User: What is the target, and where is the site?

Expert: It is a Fis family transcriptional regulator from Burkholderiaceae, possibly just one domain. The site is mostly helical, taking in Gln19 to Tyr30, Glu56 to Ala64 and Trp101 to Lys109, plus Glu4 and nearby loops.

User: Here is the target: MSLENHLALAAVQAGAGGQAQMSCLLRVVYLAWFLRDVIPADVDIELVRQGERVLESCIERAVASRKWALQADELNIVGQILSLHDAQLAAAPSHQYVREWEQLQAFLKSGRASVLDS

And the starting nanobody, numbered sequentially: QVQLVESGGGLVQAGGSLRLSCAASGRTYSILYMGWFRQAPGKERDIVAAIRWATGKAYYADSVKGRFTISRDNAKNTVYLQMNSLKPEDTAVYYCNAFLLPLSDSDEYDSWGQGTQVTVSS

How are swaps judged?

Expert: Each trial is compared with the incumbent, the best design so far. All structures and binding effects are computed, not measured.

User: What does Y33F do in CDR1?

Expert: It is predicted to be tolerated, with no real gain, so the start remains the incumbent. Either ring rests against the target's Ile59, suggesting the hydroxyl is dispensable.

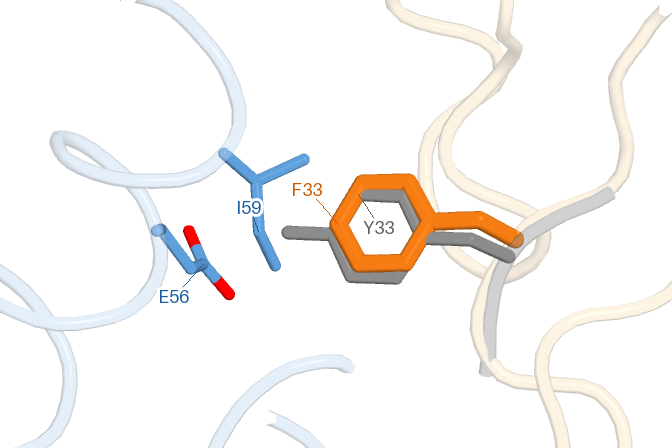
Y33F near the target's Glu56 and Ile59, with the old side chain gray, the new one orange and target residues blue. Each close-up shows one of several predicted models, with close polar atoms joined by dashes; the discussion ignores those that don't recur across predictions.

User: And L100A, in CDR3?

Expert: It scores below the incumbent. Leu100 hydrogen-bonds through its backbone to the target's Ser23, which alanine only grazes. Leucine may help hold the loop in position.

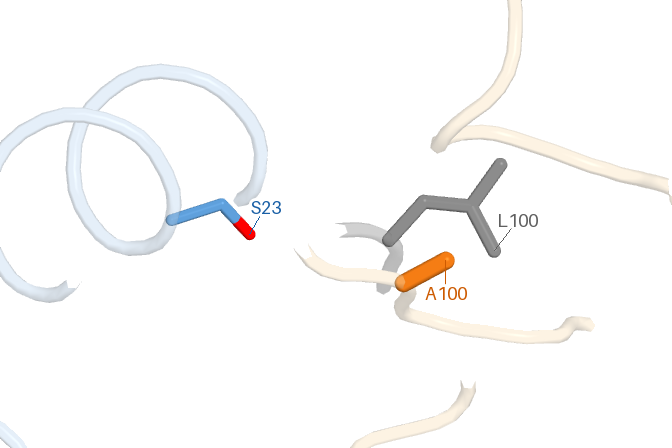
L100A beside the target's Ser23.

User: What about L101W, next door?

Expert: That is predicted to be severely damaging. Tryptophan keeps leucine's contacts with the target's Arg27, Tyr30, Leu104 and Leu108 and adds Leu26, but the binder's Leu103 loses the target's Gln105 and Leu108. The bulky ring probably displaces neighboring parts of CDR3.

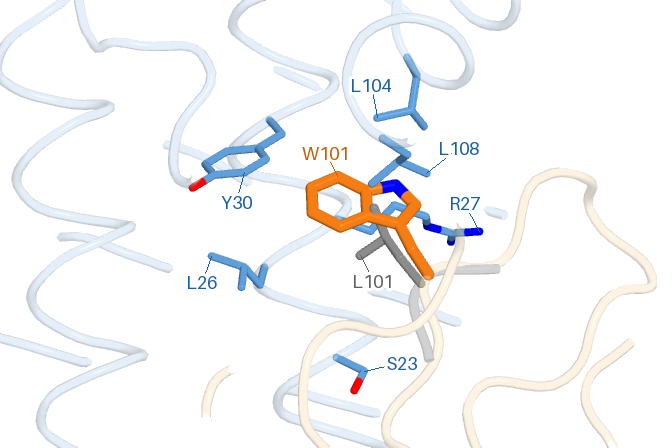
L101W among the target's Leu26, Arg27, Tyr30, Leu104 and Leu108.

User: How does L100F fare?

Expert: It is computed to be unfavorable. The backbone bond to the target's Ser23 survives, so that bond alone seems insufficient. The binder's Phe99 loses touch with the target's Trp68, perhaps reflecting a shifted loop.

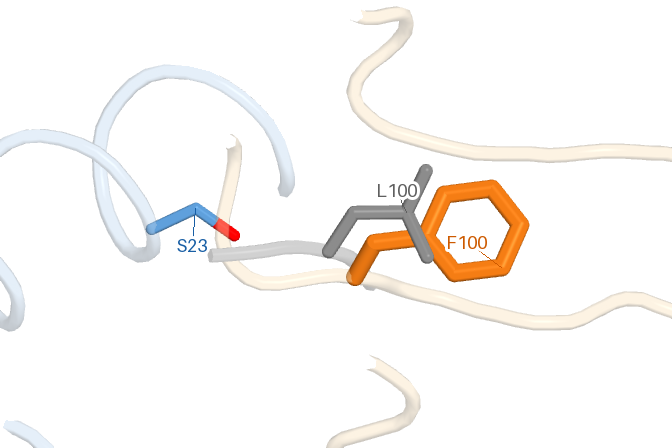
L100F beside the target's Ser23.

User: What happens with S30I, in CDR1?

Expert: It is predicted to destabilize the complex greatly. Serine only brushes the target's Leu108, whereas isoleucine presses against Gln105, Leu108 and Lys109. The binder's Tyr29 loses its hold on the first two, and its Arg52 loses a hydrogen bond to the target's Ala113 backbone. Isoleucine may intrude on existing contacts.

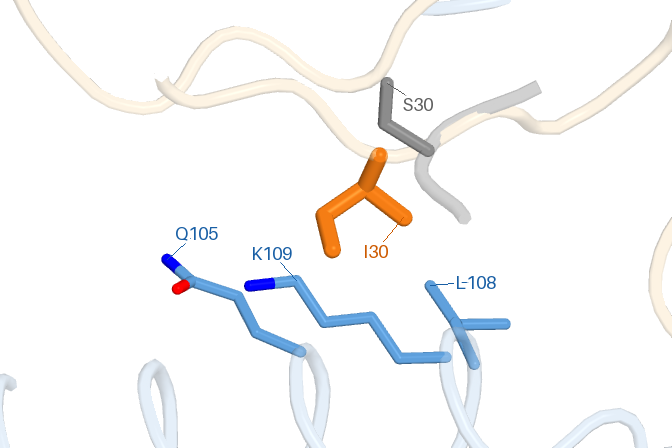
S30I facing the target's Gln105, Leu108 and Lys109.

User: And F99M, in CDR3?

Expert: This swap is predicted to be advantageous and becomes the incumbent. Methionine keeps the target's Gln19 and Ile59, gives up Trp68 and gains Met22 and Ser23. The binder's Asn97 and Pro102 backbone also form hydrogen bonds to the target's Gln19 and Arg27, respectively. A flexible hydrophobic chain plausibly fits these helices better than a rigid ring.

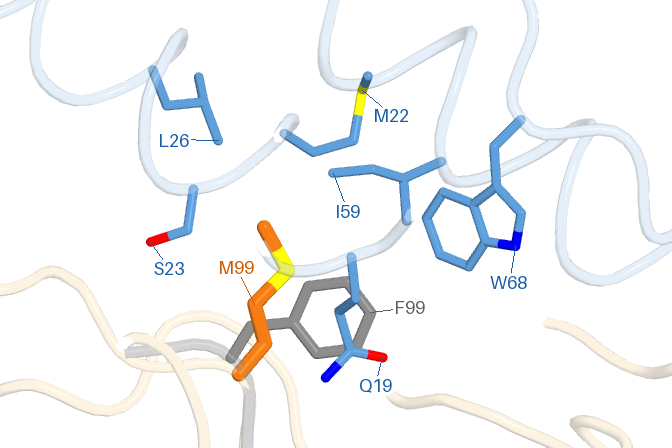
F99M near the target's Gln19, Met22, Ser23, Ile59 and Trp68.

User: What does Y59R do in CDR2?

Expert: It scores above the incumbent and is carried forward with F99M. Both side chains lie against the target's Glu60 and Val63, but arginine replaces a hydrogen bond to Glu60 with a salt bridge. The binder's Lys57 also pairs with that glutamate, and its Tyr33 bonds to the target's Glu56. The benefit could come from the charge or from removing the ring.

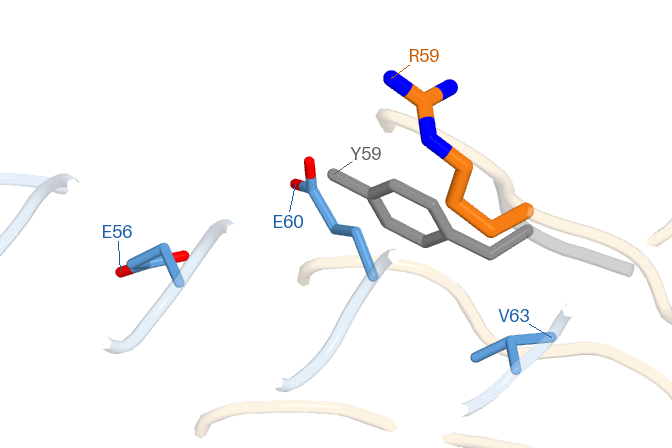
Y59R near the target's Glu56, Glu60 and Val63.

User: How about P102F, in CDR3?

Expert: It is computed to be highly unfavorable. Phenylalanine touches the target's Cys24 and Arg27 but loses proline's backbone hydrogen bond to Arg27. Proline's rigidity may shape the loop for that bond.

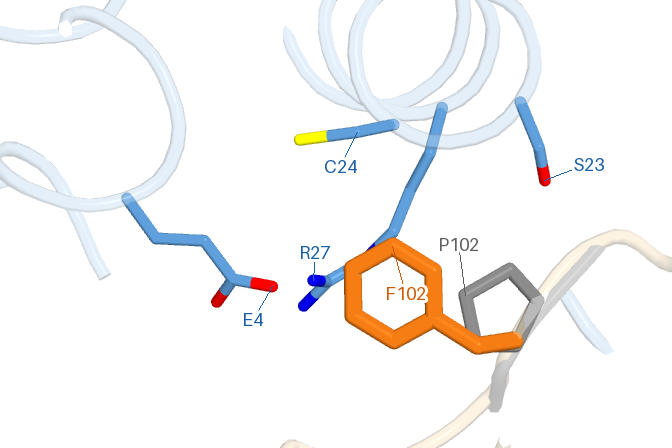
P102F near the target's Cys24 and Arg27.

User: And A54E, in CDR2?

Expert: It scores far below the incumbent. Alanine sits against the target's Ala113, and glutamate also reaches Gly111, but the binder's Tyr33 and Arg52 lose contacts with the target's Glu56. A long, charged chain probably fits poorly against this loop.

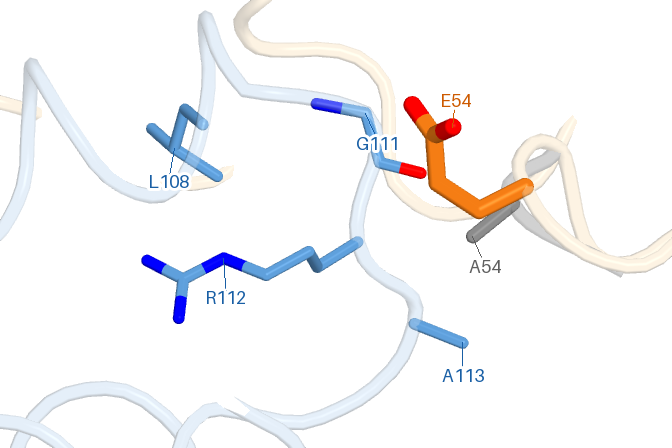
A54E by the target's Gly111, Arg112 and Ala113.

User: What does R59A do?

Expert: It is predicted to be neutral, so arginine stays. Alanine retains the target's Val63 but loses Glu60, salt bridge included. The earlier gain may therefore owe more to removing tyrosine than to adding charge.

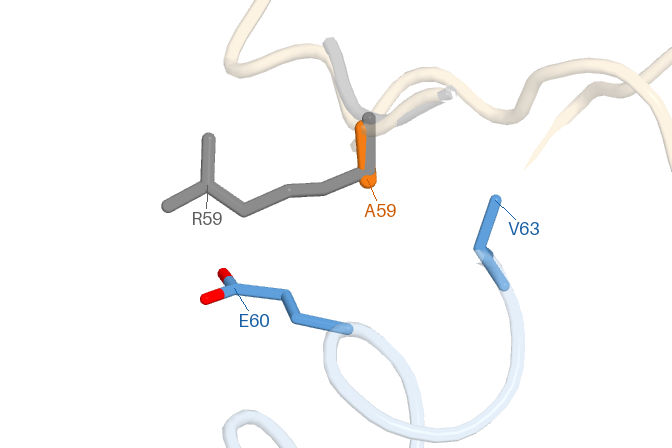
R59A beside the target's Glu60 and Val63.

User: And D110G, in CDR3?

Expert: It scores level with the incumbent and is not kept. By now the aspartate only skims the target's Gln19, and glycine makes no lasting contact, so little seems to be lost.

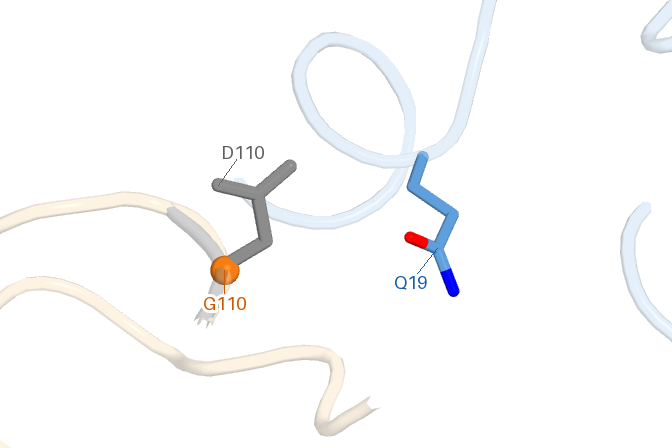
D110G near the target's Gln19.

User: What about Y29P, R52L and L101V together, one in each CDR?

Expert: The set is predicted to be very damaging, and no reliable binding arrangement emerges. In the incumbent, Tyr29 meets the target's Gln105, Leu108 and Lys109, Arg52 pairs with the target's Glu56, and Leu101 fills a largely hydrophobic patch. No single swap can be blamed.

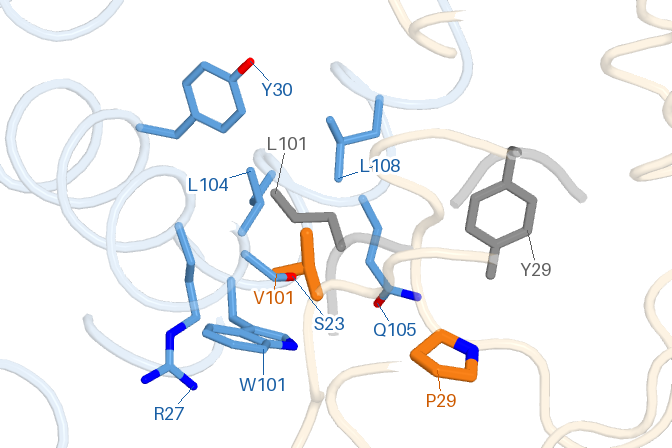
L101V and Y29P near the target's Arg27, Tyr30, Leu104, Gln105 and Leu108.

User: How does Y33W fare?

Expert: It is predicted to be tolerated, without displacing the incumbent. Tryptophan preserves the hydrogen bond to the target's Glu56 and the contact with Ile59, and adds Glu60. This position appears to accept various aromatic rings.

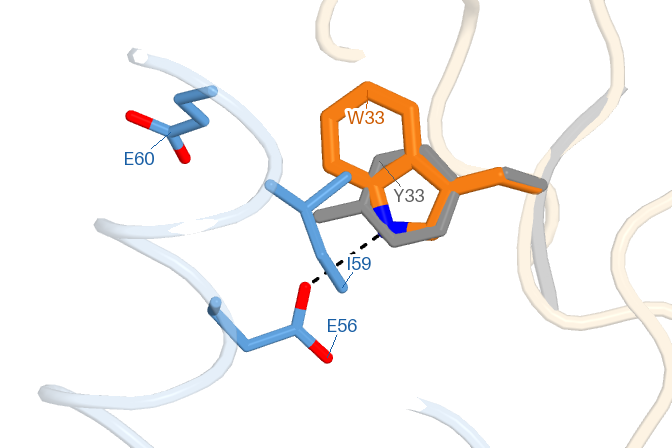
Y33W beside the target's Glu56, Ile59 and Glu60.

User: And L101T?

Expert: It is computed to make little difference, and leucine stays. Threonine loses the target's Tyr30 but keeps Arg27, Leu104 and Leu108. The patch seems to accommodate a smaller residue more readily than a much larger one.

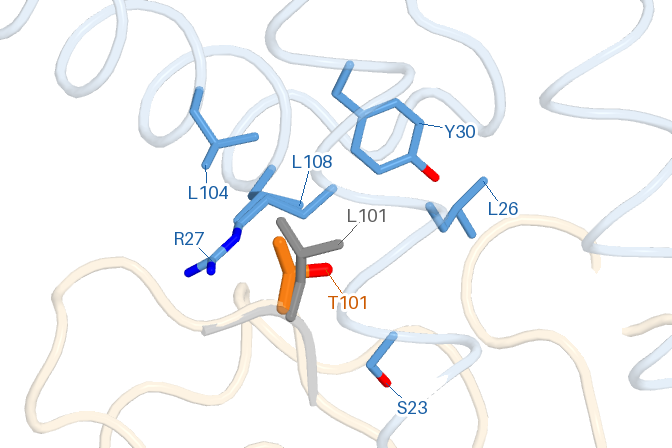
L101T among the target's Arg27, Tyr30, Leu104 and Leu108.

User: What about S30L, R59A and E108G together?

Expert: The combination is predicted to stabilize the complex and becomes the incumbent. Like serine, Leu30 only brushes the target's Leu108. Ala59 touches the target's Glu60 and Val63 without a salt bridge, and the binder's position 108 makes no steady contact before or after. Elsewhere, the binder's Leu32 meets the target's Ser23 and its Tyr109 bonds to Arg27, while its Tyr29 loses the target's Gln105. R59A alone was neutral, and the contacts do not reveal which swap helps.

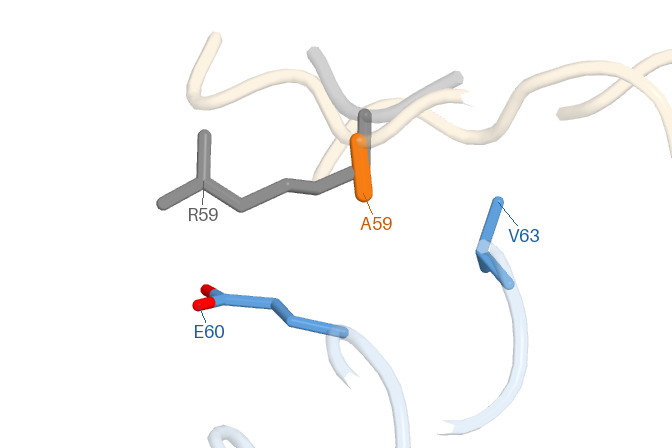
R59A beside the target's Glu60 and Val63.

User: And L100Y?

Expert: It scores below the incumbent. The backbone bond to the target's Ser23 persists, but the new contacts of the binder's Leu32 and Tyr109 disappear. Since alanine and both rings fare worse, leucine's shape may support the surrounding loops.

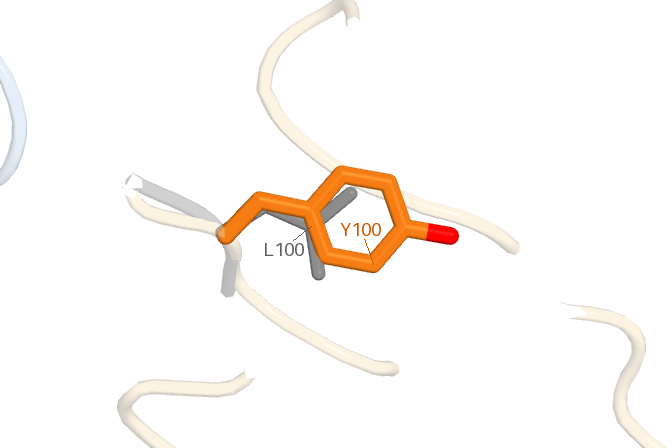
L100Y, with no target residue close enough to be drawn.

User: Which design is best overall?

Expert: The one carrying S30L, Y59A (by way of arginine), F99M and E108G. It scores far above the start, with a confidently predicted interface.

Its sequence is: QVQLVESGGGLVQAGGSLRLSCAASGRTYLILYMGWFRQAPGKERDIVAAIRWATGKAAYADSVKGRFTISRDNAKNTVYLQMNSLKPEDTAVYYCNAMLLPLSDSDGYDSWGQGTQVTVSS

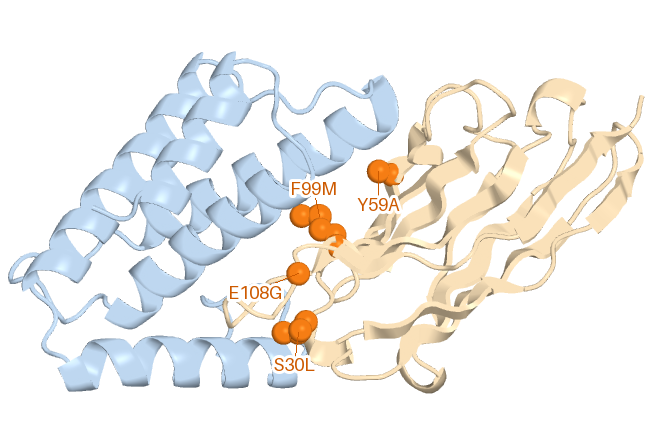
The final complex, with the target pale blue, the binder pale orange and side chains that differ from the start as orange spheres.

User: So what does this target want from a binder?

Expert: The predictions favor a closely fitted CDR3: flexible methionine at 99 against the target's Gln19, Met22, Ser23 and Ile59, leucine at 100, a modest side chain at 101, and proline at 102 by the target's Arg27. The binder's Leu103 and Tyr29 cover the helix around the target's Leu108, and its Tyr109 bonds to the target's Glu4 and Arg27.

The binder's Asp46, Arg52 and Lys57 form modelled salt bridges with the target's Arg66, Glu56 and Glu60, respectively, though none is tested alone. On the binder, any aromatic tried serves at 33, alanine suits 54, and arginine or alanine works at 59.

The predictions argue against alanine at binder position 100, large rings at 100 to 102, isoleucine at 30 and glutamate at 54. Extra contact from one side chain often comes with its neighbors losing theirs.